The target is large ribosomal subunit protein uL30 from Nitrososphaerota.

Target sequence: MLSMACLLVVRLRGTVNVPHWAEMTLRLLNLHKRFSATLVADTPSIKGMLKRVKDYVAWSPVDAELIKELLEKRGKVSRRKRLTLEDVKKLGFEDFASLAASLAEGKVSLNKLKKIKPFFALHPPRGGFQASSRRLYEDGLLGENPELPKLVLKML

Starting minibinder, 92 residues: DDEEEEEREFRRELREFRRELFRTLRRARRALRRPGGFTPRERREFRREFDRLEFKFYDLKLYYEEHFDDDDDEELDYLEYELERFEELLYQ

Structure prediction before any mutation:
Amino acid sequence: MLSMACLLVVRLRGTVNVPHWAEMTLRLLNLHKRFSATLVADTPSIKGMLKRVKDYVAWSPVDAELIKELLEKRGKVSRRKRLTLEDVKKLGFEDFASLAASLAEGKVSLNKLKKIKPFFALHPPRGGFQASSRRLYEDGLLGENPELPKLVLKML
Amino acid sequence: DDEEEEEREFRRELREFRRELFRTLRRARRALRRPGGFTPRERREFRREFDRLEFKFYDLKLYYEEHFDDDDDEELDYLEYELERFEELLYQ
């Protein structure tokens, strides 16, 4: 690990003109629909997958504070059930902050936690995008993008 | 039944969205048929209209996902696809 242990990934492109191989990779990342977000380990294998789909996603290192916001505001046990403090305690964590810290440190993986959906469904940012969702950072939003955490805060 | 009433209200709102989307799409496509396509003013205006429609659509989609048990909805999928196609017109 040459950086933070956890990456935030957001799917910014939908299904139009997406080749099959890209949809397969996005599915493996649990990014089935536009504006889905997930948390993945910062490993060479995962970065290889992200590079293959860089024209469809944005990613950035993420800290525990933003992960906590994602869990509290968009965390789901099922489609209709929000993630609660009781659910977090059943997973063995004292509170949302401790779960977020474990995710940020790479001690647990979102997709391996039982009874939590392995993705977050986000809303388009209030006020729209300030850069192109079809071009790479710095000309747009896609790919490795250090501004992604600020964008995601507008999508909660 | 409250759930049936919620679904009827959702479908009414979705139909209203659908009408607005296609009315706007027809205007955008008509503008693109002219030589030169969109003027800079038209492009900015249609971008703003698209952003508003996209925001409203995801309000409806997230509401559906939170309040109904079905994983998929054909009308939502269709309208999502059409929104993506509308955005593509803005990059021509």

Nothing here has been measured in a lab: the structures and all effects on binding are computed predictions.

## Variant 1: E54M

Predicted affinity rises over the starting design with E54M, in the binder's second helix. The glutamate forms a salt bridge with target R34 while lying against target F35 and P124. Methionine gives up the bridge and keeps the packing, and its nonpolar side chain probably suits those rings better than a carboxylate does. This variant becomes the reference, the best design so far, on which further swaps are made.

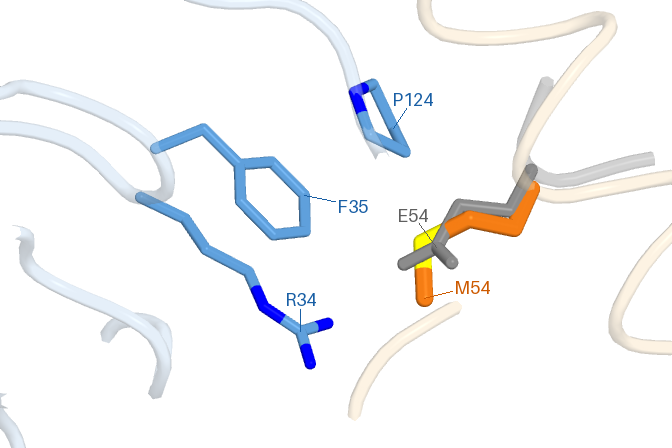
E54M beside target R34, F35 and P124, with the old side chain in gray, the new one in orange and target residues in blue. In every panel, a dashed line is a polar contact in that particular model; only those that persist from model to model count as bonds in the text.

## Variant 2: Y91L

Y91L, near the end of the binder's third helix, leaves predicted affinity about where it was. Leucine rests against target R134 as the tyrosine does, which suggests that this contact needs no aromatic ring. The reference keeps Y91.

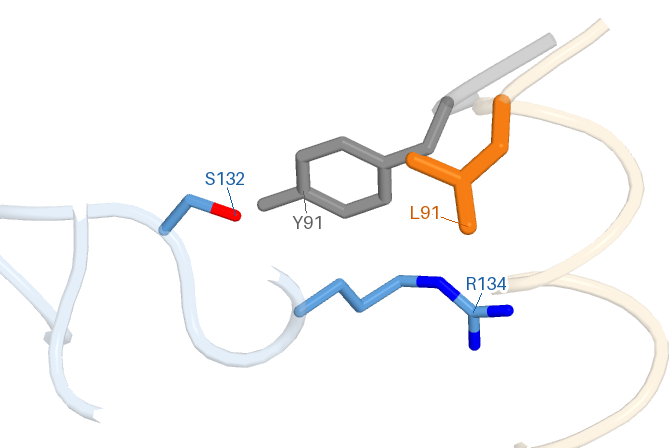
Y91L with target S132 and R134.

## Variant 3: E3D

Shortening an acid in the first helix with E3D has no clear predicted effect. The glutamate reaches target R80 for a salt bridge, whereas aspartate finds no lasting partner. That bridge may be dispensable, or offset by gains elsewhere, such as one between binder E65 and target K33. The swap is not kept.

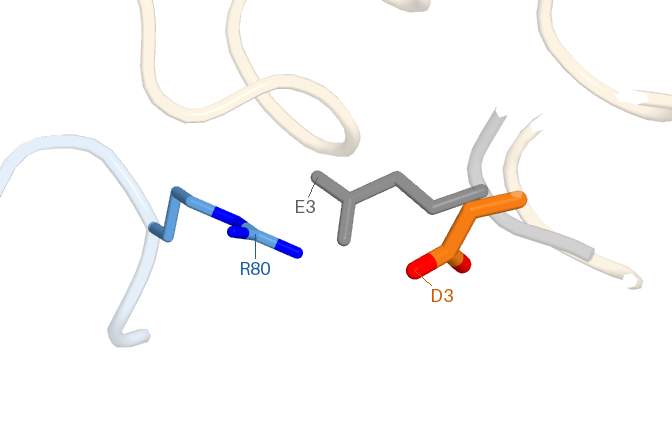
E3D with target R80.

## Variant 4: H67R

With H67R, at the end of the second helix, the binder is predicted to bind about as tightly as before. Both residues make a backbone hydrogen bond to target R80, a contact that may care little about the side chain. Arginine also brings a positive charge close to R80, at no evident net cost. H67 stays.

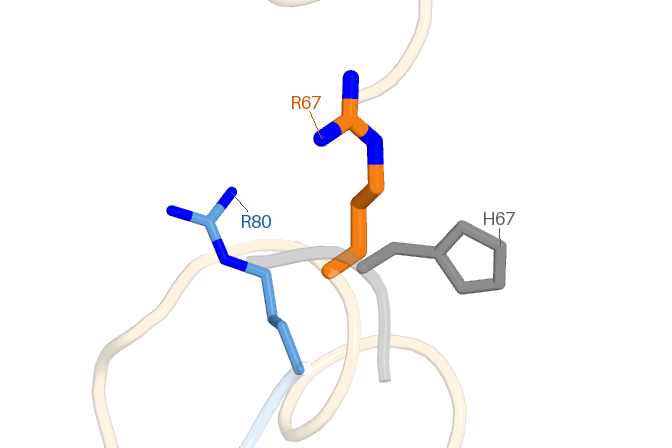
H67R with target R80.

## Variant 5: E84K

Predicted affinity falls sharply with E84K, a charge reversal in the third helix. In the reference, the glutamate nestles against target G14 and V16 and hydrogen-bonds to the backbone of target T15 and V16. A carboxylate can accept hydrogen bonds from backbone amides, while lysine's ammonium group cannot, so the swap probably removes an anchor. The variant cannot be placed reliably on the target, so this inference rests on the old contacts alone. E84 is retained.

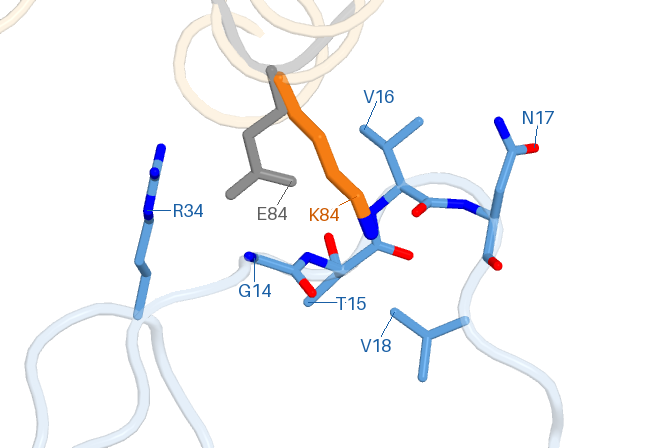
E84K laid onto the reference's pose, with target G14 through V18 and R34.

## Variant 6: Y64R

The predicted effect of Y64R, in the second helix, is neutral. The tyrosine only grazes target R79, and arginine makes no persistent contact with the target. Some contacts come and go elsewhere, but the position itself looks peripheral, and the reference is unchanged.

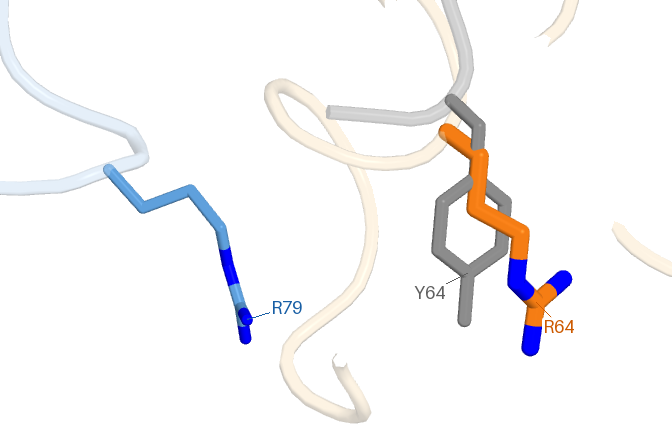
Y64R with target R79.

## Variant 7: Y64F/E66H

Y64F/E66H, a pair of swaps late in the second helix, is predicted to bind more weakly. Phenylalanine loses the tyrosine's faint touch on target R79. Binder E66 skims a basic patch made of target R74, K76, R79 and R80, while histidine settles against R80 and makes a backbone hydrogen bond to it.

Closer contact thus comes with a poorer prediction. Removing a negative charge beside so many positive ones is a plausible cause, but neither swap is tested alone. Both are dropped.

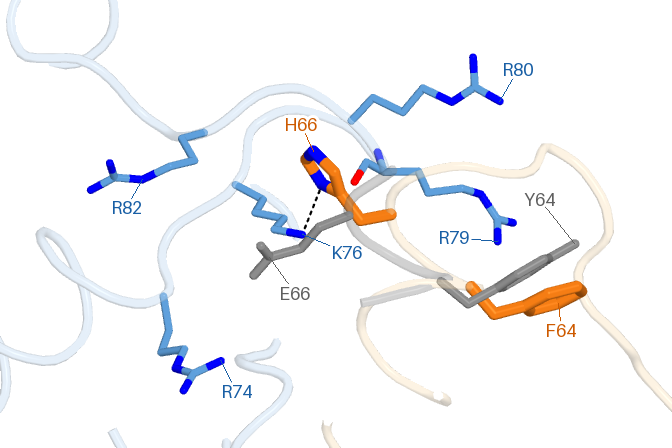
Y64F/E66H with target R74, K76, R79, R80 and R82.

## Variant 8: L62E

Predicted affinity increases with L62E, in the second helix. Leucine leans on target H123, whereas glutamate forms a salt bridge with target R74. Other binder residues engage too: D51 meets target G128, and D59 and E66 gain backbone hydrogen bonds to target H123 and R80, respectively. A longer, polar side chain able to reach R74 may help seat this helix. The variant, carrying E54M/L62E, is the new reference.

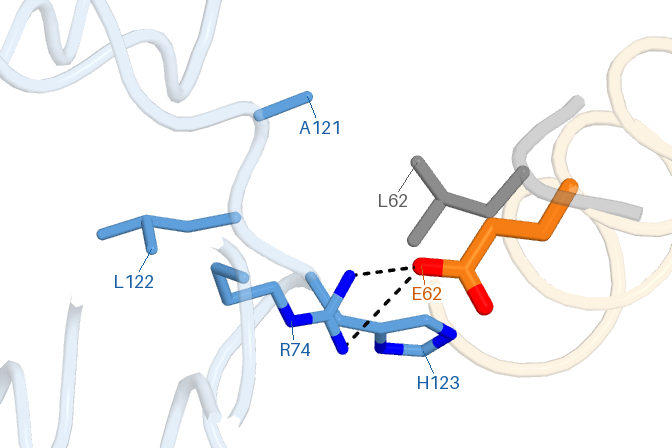
L62E with target R74, A121, L122 and H123.

## Variant 9: E62R/E65D

Combining E62R/E65D in the second helix makes little difference to predicted affinity. Arginine loses the salt bridge and puts like charge beside target R74, yet it lies along target R74 and H123 and hydrogen-bonds to the backbone of target A121. At binder position 65, a backbone hydrogen bond to target R79 gives way to a salt bridge.

Meanwhile, binder E66 takes over the pairing with R74. These changes may balance out, so position 62 need not be acidic in every setting. Neither swap is carried forward from this variant.

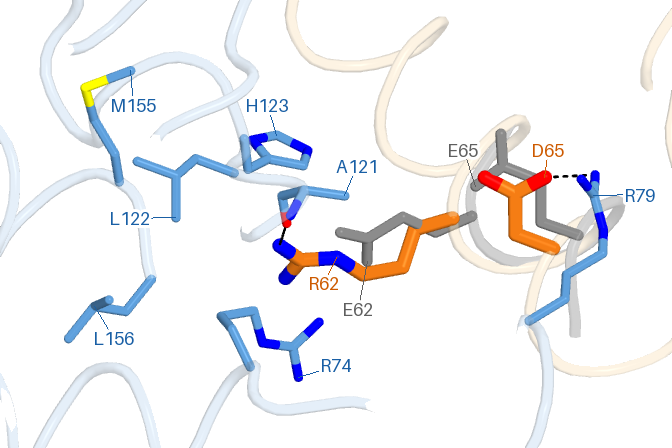
E62R/E65D with nearby target residues, including R74, R79, A121 and H123.

## Variant 10: D69Y

Predicted affinity holds steady with D69Y, in the loop between the binder's second and third helices. Tyrosine replaces a salt bridge to target R80 with packing against the same arginine, and the backbone hydrogen bond to target R79 survives. It looks like an even trade, and D69 remains.

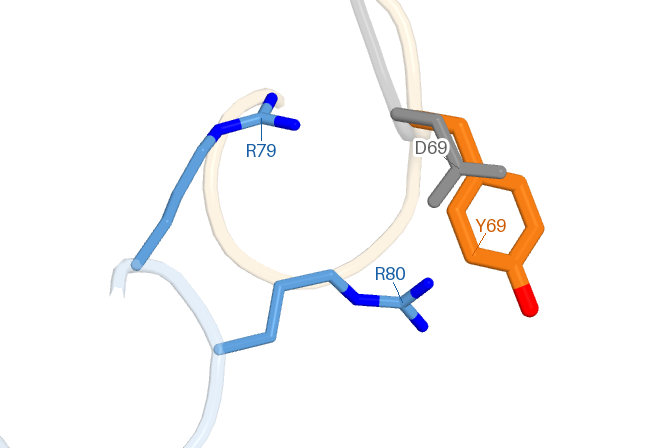
D69Y with target R79 and R80.

## Variant 11: D71Q

D71Q, in the same loop, is predicted to bind much like the reference. Aspartate's salt bridge to target R79 dwindles to a glancing contact, and binder F68 loses its backbone hydrogen bond to that residue. The rest of this acidic loop may be enough to hold the arginine. The swap is set aside.

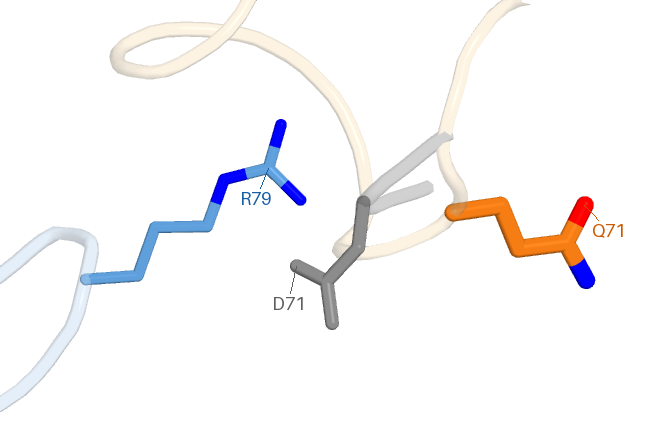
D71Q with target R79.

## Variant 12: Y58F

Removing a hydroxyl from the second helix with Y58F has a neutral predicted effect. Phenylalanine fits against target F35, H123 and P124, as tyrosine does, so the ring appears to supply what matters. The reference keeps Y58.

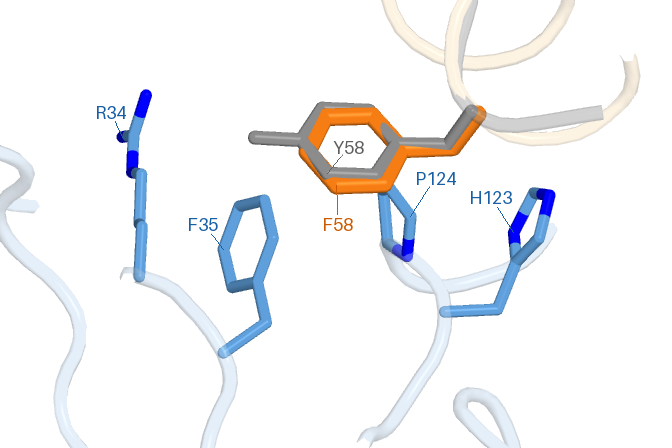
Y58F with target R34, F35, H123 and P124.

## Variant 13: Y58M

At the same position, the predicted effect of Y58M is strongly negative. Methionine still touches target P124 but loses target F35 and H123, and the neighboring binder residue D59 loses its hydrogen bonds to H123. New contacts farther away do not make up for this. Read alongside Y58F, the result suggests that the site needs a broad, flat ring, which a flexible hydrophobic chain cannot replace. Y58 stays.

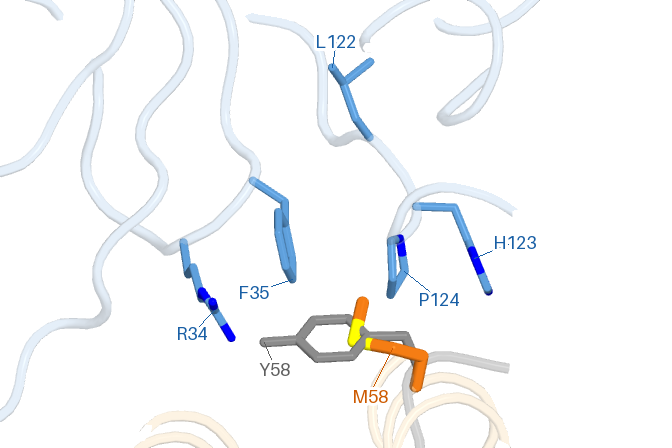
Y58M with target R34, F35, L122, H123 and P124.

## Variant 14: E65D/E88I

E65D/E88I changes the second and third helices together and is predicted to bind more tightly. Aspartate trades the glutamate's backbone hydrogen bond to target R79 for packing and a salt bridge, while binder D71 loses its own bridge to R79. Isoleucine gives up salt bridges to target R13 and R134 and instead presses against target V16 and R134. Binder E84 now pairs with R134.

The binder may be gaining nonpolar contact while still answering that arginine's charge. E65D has appeared only alongside other swaps, so the credit cannot be divided. Both swaps enter the reference.

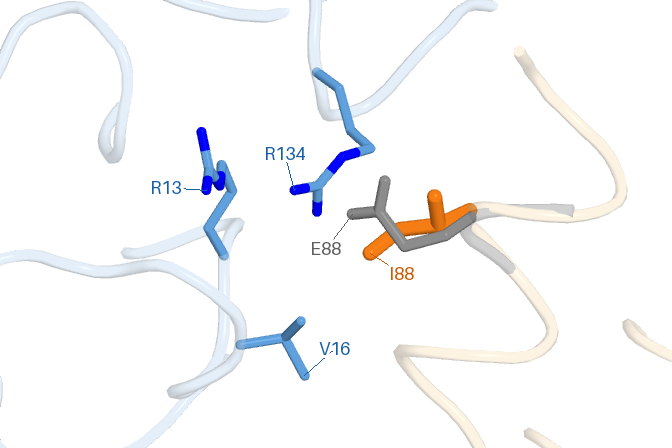
E88I with target R13, V16 and R134.

## Variant 15: F55Y/Y81L

The predicted effect of F55Y/Y81L, in the second and third helices, is positive. Tyrosine at position 55 preserves the ring's contacts with target H123 and R126, extends them to target P125 and adds a hydrogen bond to R126. Leucine at position 81 only brushes target T15 and V16, where the old tyrosine sits against V16. Binder D51 also gains contact with target G127.

The fuller fit around position 55 is a tempting explanation, although the swaps are not tested separately. Both are kept.

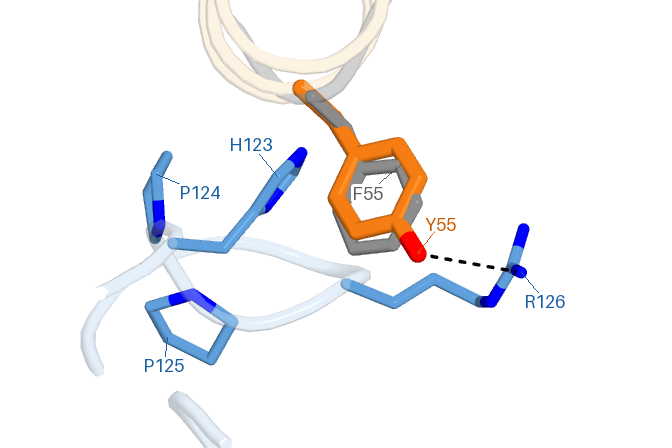
F55Y with target H123, P124, P125 and R126.

## The final design and what the target wants

The best design overall is variant 15, which carries E54M/F55Y/L62E/E65D/Y81L/E88I and is predicted to bind far more tightly than the start.

Final sequence: DDEEEEEREFRRELREFRRELFRTLRRARRALRRPGGFTPRERREFRREFDRLMYKFYDLKEYYDEHFDDDDDEELDYLELELERFEILLYQ

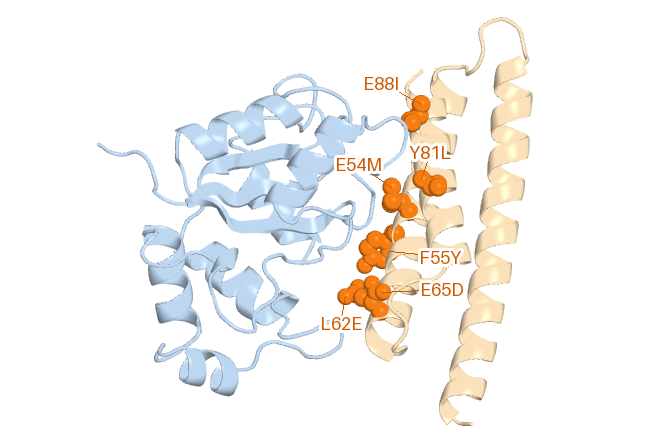
The whole final complex, with the target in pale blue, the binder in pale orange and side chains that differ from the start as orange spheres.

The predictions favor a binder built around an aromatic ring at position 58, against target F35, H123 and P124, and a glutamate at position 84, hydrogen-bonded to the target backbone from G14 to V16. Beside the ring, they prefer methionine to glutamate at binder position 54. Tyrosine at 55, along the target's H123 to R126 loop, and isoleucine at 88, against target V16 and R134, also belong to the favored design, though each is supported only as part of a pair.

Facing target R74, R79 and R80, the predictions favor a broadly acidic surface, supplied here by binder E62, D65, E66 and the loop from D69 to D71. Glutamate does better than leucine at 62, but individual salt bridges in this region can often be traded away. Binder positions 3, 64, 67 and 91 tolerate the single swaps tried. The changes to avoid are lysine at 84, a flexible chain in place of the ring at 58 and, less severely, the pair Y64F/E66H.